# Side-chain changes in a nanobody against a bacterial DUF2294 protein

The target is a bacterial protein containing a DUF2294 domain. The site is mostly helical, with an adjoining loop and strand.

Target sequence: MENSSHFEEEKKTIAHFAGIFLKQEFGFPPKSLKVLMDHDLVVIRVDNFLSPAEIEMGKEKRDTSLIHEMYSNLFNKVKSSLVDRINQITSKKTISSEISINIETRVLIMTFFLFTNLIEKE

Starting nanobody: QVQLQESGGGLVQAGESLRLSCAASGGTLSDYAMGWFRQAPGKEREFVASIVGSRGNTYAMDFVKGRFTISRDNSKNTLYLQMNSLKPEDTAVYYCAAEDLSDDVYTFPFADYWGQGTQVTVSS

Predicted complex (target, then binder):
């Protein structure tokens, strides 16, 4: 069996804090988020993070660039705030992190690459 | 189906300590993300601290870090919040909350079950 519930507690904990930090930076929470994990990887997917006004703004190409820049700054702050928590929760060290924002699909992805000395057995 | 009941609130002076309790029934605490939230008059409910899963991973927000400690006693199915060095700005209704760990998609505020709340008042 390779279907793992191995990370369920860690995923829930990470999702919990991601939601809190997103609400703090945006003033309102995301509609939903999902956490994916493996031994050396944490991925946080945030859906539908735009307000109705921002959705209307995003219909114009020049306004899409402004929205993208604003959210890049906000999500980078959330990403940075999450590093210490992810390290604590996983007992590993984050060695790099990235964000990807798509305004048209209203999806943001935060990715955290973790250092591990050993491949965990299943 | 888990039911939560807070107790231990009250009136204390600044600098004093208080321990809140949250008794759970209808479920096992280690199956949940358990947390304390608080709500001061005229403010939104805010997250204070959490303890998650069988390993008991804990976190407390920076505004209470070093002063508040979350813990649980699985044999009594009870969650605790030890509040030390209390300040007037800690005055609020404190809520116990639980979030089922089985869900794949999480919606804010990430709590499925809530207690009734217990009032903490810190006088200067």
């Amino acid at each position: 069996m390779e279907n793992s519930s191995h990370f369920e507690e860690e995923k829930k904990t990470i999702a919990h804090f991601a939601g809190i930090f997103l609400k703090q930076e945006f003033g309102f929470p995301p509609k939903s988020l999902k956490v994916l994990m493996d031994h050396d990887l944490v991925v946080i997917r945030v859906d539908n993070f735009l307000s109705p006004a921002e959705i209307e703004m995003g219909k114009e190409k020049r306004d899409t660039s402004l929205i993208h820049e604003m959210y890049s700054n906000l999500f980078n702050k959330v990403k940075s705030s999450l590093v210490d928590r992810i390290n604590q929760i996983t007992s590993k060290k984050t060695i790099s992190s990235e964000i990807s924002i798509n305004i048209e699909t209203r999806v943001l992805i935060m990715t955290f690459f973790l250092f591990t000395n050993l491949i965990e057995k299943e | 189906q888990v039911q939560l009941q807070e107790s231990g609130g009250g009136l204390v002076q600044a600098g004093e300590s208080l321990r809140l309790s949250c008794a759970a029934s209808g479920g096992t605490l280690s199956d949940y993300a358990m947390g304390w939230f608080r709500q001061a008059p005229g403010k939104e409910r805010e997250f204070v601290a959490s303890i998650v899963g069988s390993r008991g991973n804990t976190y407390a927000m920076d505004f209470v870090k070093g002063r508040f400690t979350i813990s649980r006693d699985n044999s009594k199915n009870t969650l605790y919040l030890q509040m030390n060095s209390l300040k007037p700005e800690d005055t609020a209704v404190y809520y116990c909350a639980a979030e089922d760990l089985s869900d794949d998609v999480y919606t804010f505020p990430f709590a499925d079950y809530w207690g009734q709340g217990t009032q903490v008042t810190v006088s200067s």

Numbering runs sequentially along each chain, not by an antibody scheme. Initially, the binder's CDR2 lies against target E9, T13, H16, F17 and R85, with framework residues covering target I20. In CDR3, Y106 pairs its backbone with target L33, and F108 rests against target G19, K23 and P29.

None of these nanobodies has been made or assayed, so every structure and binding outcome is a prediction. Each design is built on, and compared with, the best so far, called the template.

## S102T

S102T leaves predicted affinity about the same, and the starting nanobody remains the template. Neither serine nor threonine at this CDR3 position keeps contact with the target, so the added methyl has no evident partner.

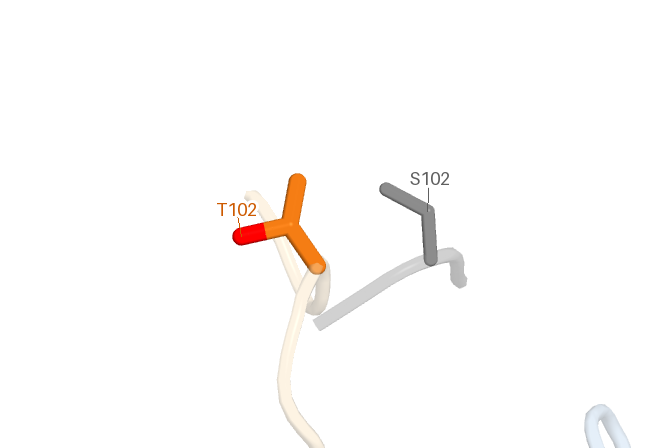
S102T, with the old side chain gray and the new orange; target residues, blue in close-ups, are too distant to appear here. Each close-up shows one of several predicted models, with close polar atoms joined by dashes; the description keeps to bonds found in a majority of the models.

## Y59F

With Y59F, the nanobody is about as likely to bind, by the model, so tyrosine stays. Both rings lie against target F17 and R85, and phenylalanine also reaches Q88. The hydroxyl of this CDR2 residue seems dispensable in this template.

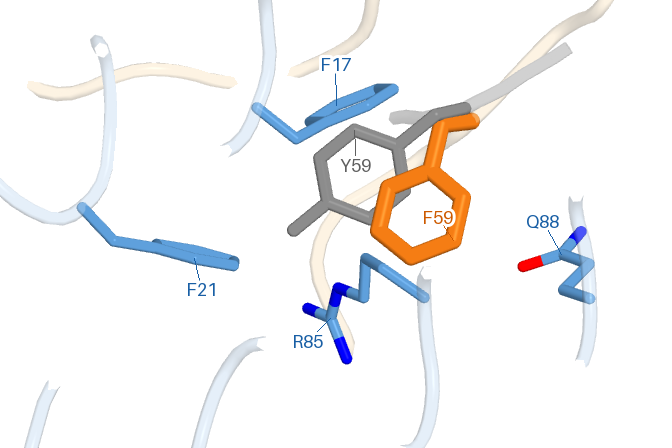
Y59F beside target F17, F21, R85 and Q88.

## E99D

E99D makes no appreciable difference to predicted binding and is not kept. The CDR3 glutamate has no consistent target contact, and the shorter aspartate, carrying the same charge, only grazes target H16.

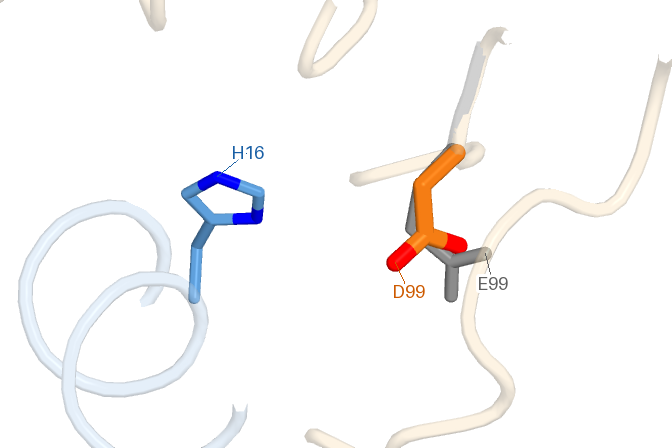
E99D near target H16, with the old binder laid onto the new pose.

## G53T + D104E

G53T + D104E is a predicted loss. In the template, G53 of CDR2 brushes target E9, and D104 of CDR3 skirts target E8, L33 and K34. The new design cannot be placed reliably, so its contacts are unknown. A branched threonine may suit the loop less well than glycine, but either change could be responsible.

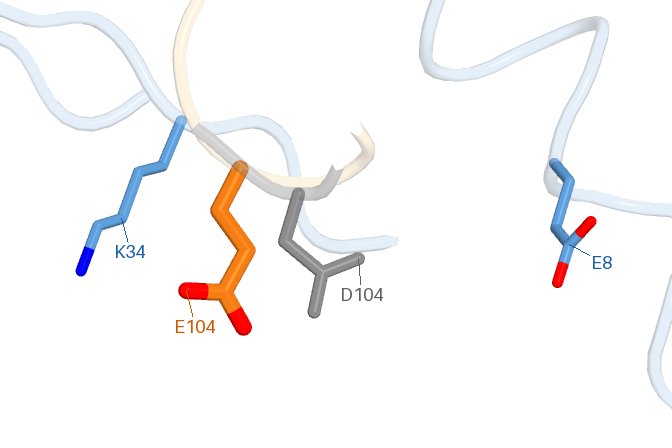
D104E with target E8 and K34.

## D100N + V105M

Predicted affinity holds level with D100N + V105M, and the template stands. Binder position 100 has no lasting target contact, charged or neutral. Methionine settles against target S32, where valine only brushed S32 and L33, and binder F110 picks up target I20. The extra contact brings no evident benefit.

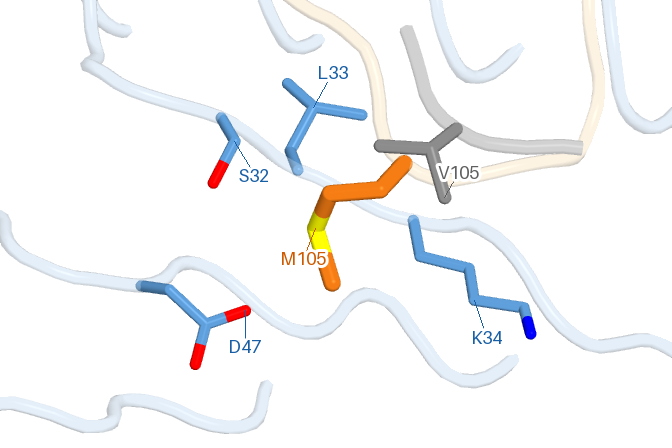
V105M with target S32, L33, K34 and D47.

## S50G

S50G gives a poorer predicted binder. The CDR2 serine sits against target H16, whereas the glycine design has no dependable placement. Removing the side chain may take support from the histidine or loosen the binder's backbone.

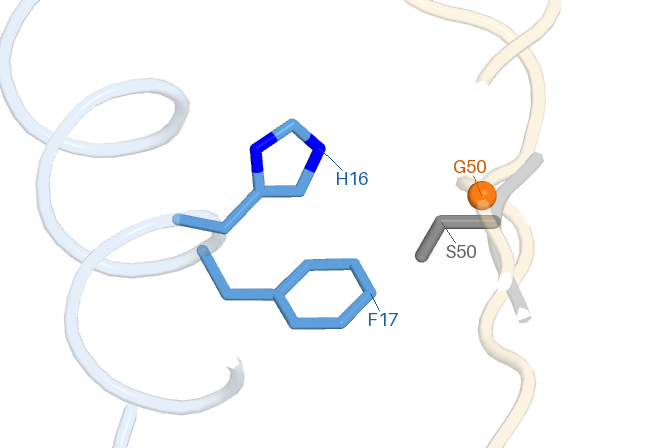
S50G beside target H16 and F17.

## G53K + Y106E

G53K + Y106E is less likely to bind, by the model, and its position on the target is uncertain. In the template, G53 lightly meets target E9, while Y106 lies against target A15 and L33 and shares a backbone hydrogen bond with L33. Putting a carboxylate on that nonpolar patch is plausibly costly, although the lysine could also contribute.

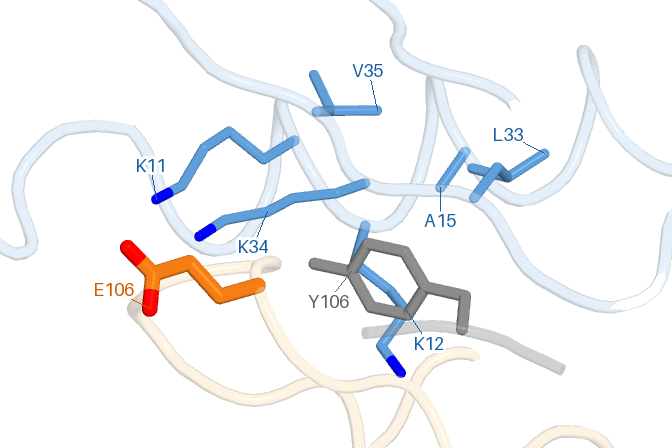
Y106E laid onto the earlier pose, near target K12, A15, L33 and K34.

## S50L + Y59K

Predicted affinity falls with S50L + Y59K. The template's S50 contacts target H16, and its Y59 contacts target F17 and R85; no trustworthy arrangement emerges for their replacements. Leucine may crowd the histidine, and lysine trades a ring for a positive charge near an arginine. The two effects cannot be separated.

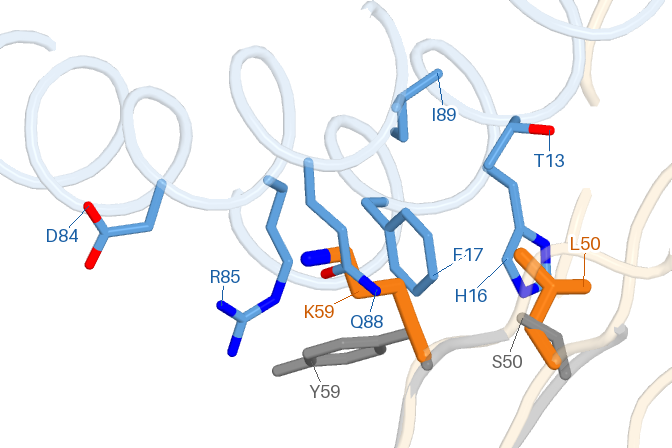
S50L + Y59K laid onto the earlier pose, near target H16, F17, R85 and Q88.

## T58Q + L101Q

T58Q + L101Q is predicted to bind about as tightly as the template and is set aside. Binder Q101 keeps leucine's contact with target K12 and adds hydrogen bonds to it. Q58 grazes target F17, where threonine had no steady partner, and binder Y59 gains target I20. The new hydrogen bonds may only repay the cost of taking polar groups out of water.

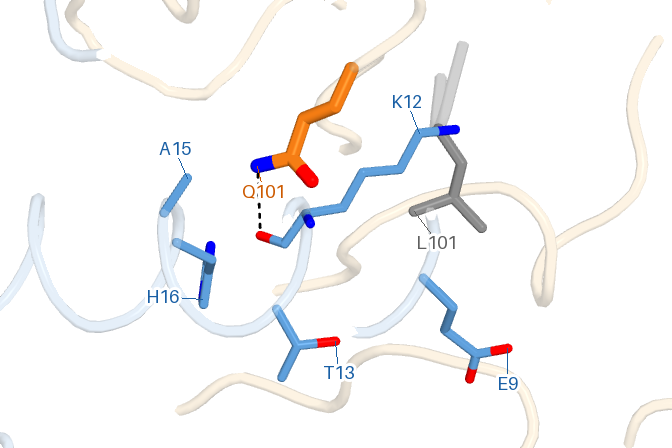
L101Q among target E9, K12, T13, A15 and H16.

## N57Y + V105T

N57Y + V105T is a predicted gain and becomes the template. In CDR2, asparagine scarcely reached target I89, whereas tyrosine spreads across T13, F17, Q88 and I89. Binder Y59 also gains target I20, while T105 gives up valine's faint contact with target S32 and L33. A broad ring bridging two helical stretches is the likelier explanation, though neither change is tested alone.

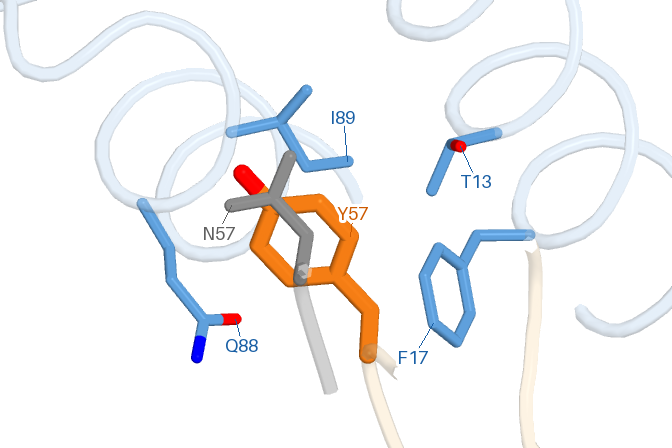
N57Y with target T13, F17, Q88 and I89.

## V52I + E99R

V52I + E99R is predicted to bind more tightly, and both changes are carried forward. Isoleucine keeps valine's contacts with target T13 and H16 and, being a carbon larger, also reaches F17. Arginine lightly touches target K12 and H16, where glutamate brushed only H16. The backbone of binder T58 also gains a hydrogen bond to target R85. Fuller nonpolar packing could account for the gain, but so might the charge reversal.

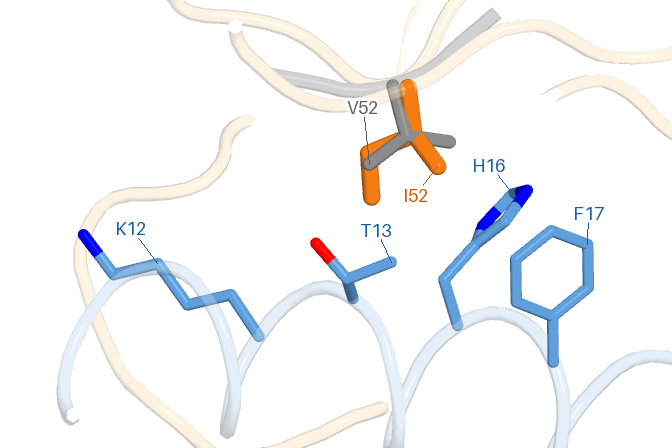
V52I with target K12, T13, H16 and F17.

## D104W + F110V

D104W + F110V is predicted to bind more weakly than this new template. Here D104 forms salt bridges with target K11 and K34; tryptophan lies against E8, K11 and K12 but cannot pair charges. V110 loses the contact that phenylalanine made with target H16, and binder I52 loses target F17. Binder T105 and T107 gain target S32 and K31, respectively, apparently without making up for the missing acid, the missing ring, or both.

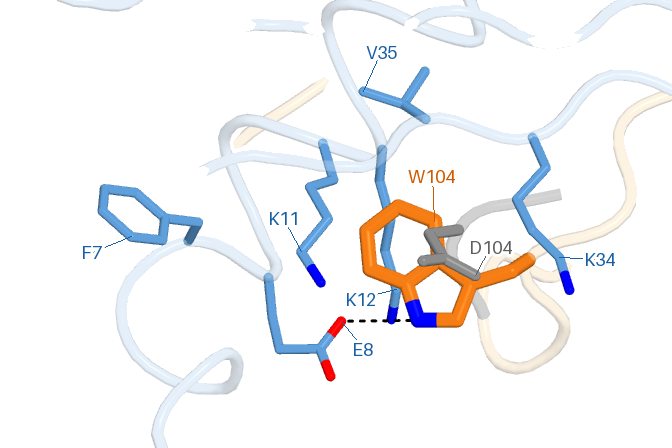
D104W near target E8, K11, K12 and K34.

## S54H + T58W

S54H + T58W is neutral for predicted binding, so the template stays. Histidine reproduces serine's hydrogen bonds to target E9, and tryptophan retains threonine's backbone bond to target R85. Reliance on the backbone may explain why both positions accept larger side chains. Binder Y59 loses its hydrogen bond to target Q24 at no apparent net cost.

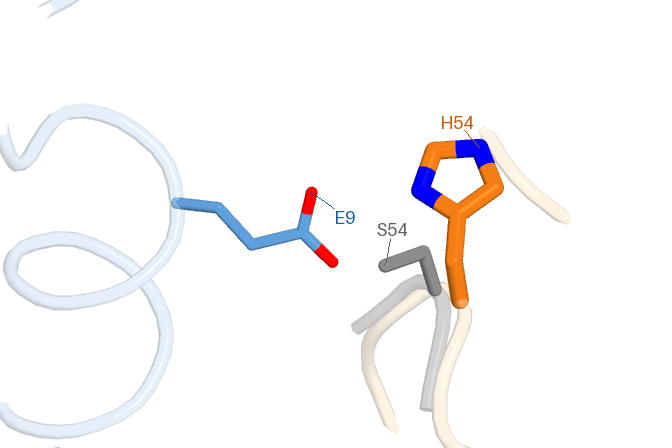
S54H beside target E9.

## Y59W + T107A

The Y59W + T107A design is a poorer predicted binder. The template's Y59 nestles against target F17, I20, F21 and Q24, hydrogen-bonding to the last. Tryptophan keeps the nonpolar partners but exchanges Q24 for R85. At binder position 107, a glancing contact shifts from target K31 and S32 to P30. The previous design tolerates losing the Q24 bond, so the indole's bulk or the alanine seems the likelier cause.

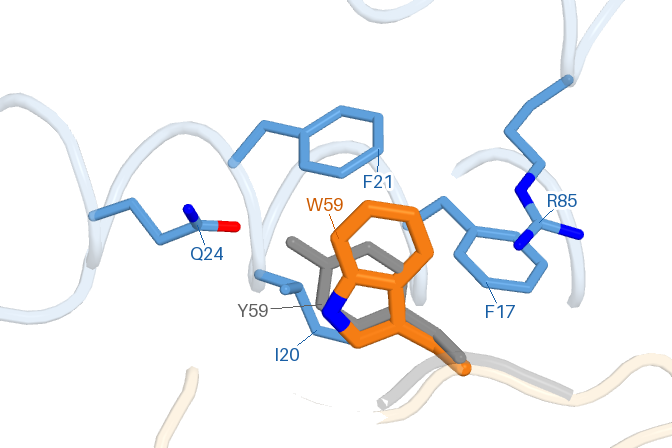
Y59W among target F17, I20, F21, Q24 and R85.

## S102T + F108Y

With S102T + F108Y, predicted affinity falls. Binder position 102 just grazes target K12 either way. F108, however, fits against target G19, K23, P29 and P30, and tyrosine retains only P29. Since S102T alone is neutral in the earlier template, suspicion falls on the added tyrosine hydroxyl, which may lack room or a polar partner here.

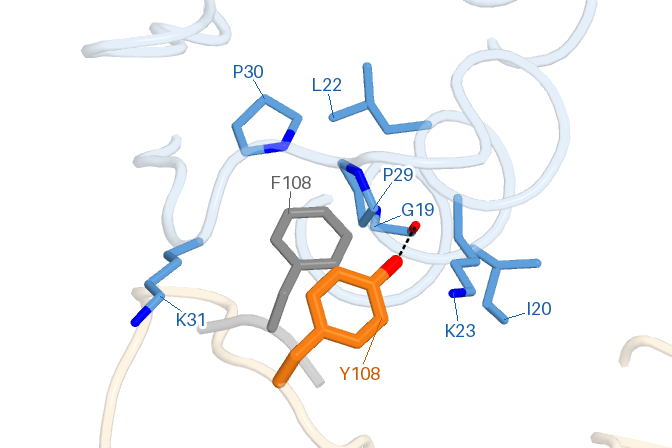
F108Y near target G19, L22, K23, P29 and P30.

## P109G

Predicted affinity rises with P109G, which is kept. Neither residue maintains contact with the target, so the effect appears indirect. Binder R99 now hydrogen-bonds to target H16. Replacing rigid proline with flexible glycine may let CDR3 settle its other side chains more favorably.

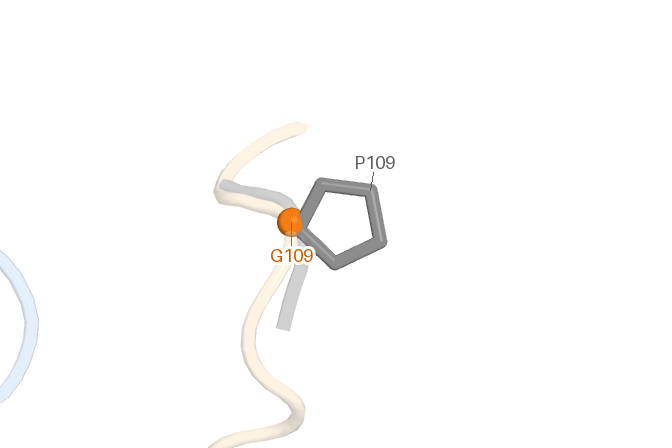
P109G, with no target residue close enough to be drawn.

## V52I + N57Y + E99R + V105T + P109G

The best design combines these five changes and is far more likely to bind, by the model, than the starting nanobody. Its interface is predicted with confidence.

Final sequence: QVQLQESGGGLVQAGESLRLSCAASGGTLSDYAMGWFRQAPGKEREFVASIIGSRGYTYAMDFVKGRFTISRDNSKNTLYLQMNSLKPEDTAVYYCAARDLSDDTYTFGFADYWGQGTQVTVSS

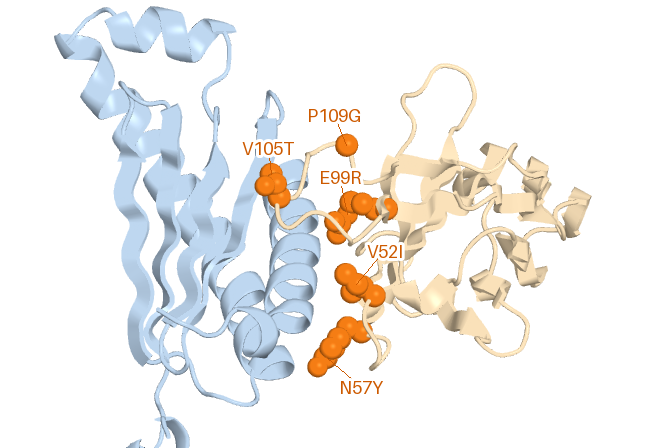
The final complex, with the target pale blue, the binder pale orange and the side chains that differ from the start as orange spheres.

## What this target wants from a binder

The predictions favor nonpolar and aromatic coverage around target F17. Binder I52, Y57 and Y59 converge there, with Y57 extending to target Q88 and I89, and Y59 to target I20 and F21. Position 59 appears to suit a six-membered ring, since phenylalanine is tolerated in the starting template, while designs containing lysine or tryptophan fare worse.

Target H16 is surrounded by binder A33, I52, Y106 and F110, with hydrogen bonds from S50 and R99. The predictions favor keeping the small polar serine at 50 and, less certainly, the ring at 110. Binder positions 54, 58 and 101 make backbone hydrogen bonds and seem more forgiving.

Along the target's strand, the favored arrangement has binder Y106 and F108 packing their rings while their backbones pair with target L33 and K31. Glycine is preferred to proline at binder position 109.

The changes to avoid, by the model, are removing the side chain at 50 and probably adding a hydroxyl at 108. Paired changes also caution against bulk at 50, replacing G53 or D104, and putting an acid at 106, although none of these is isolated.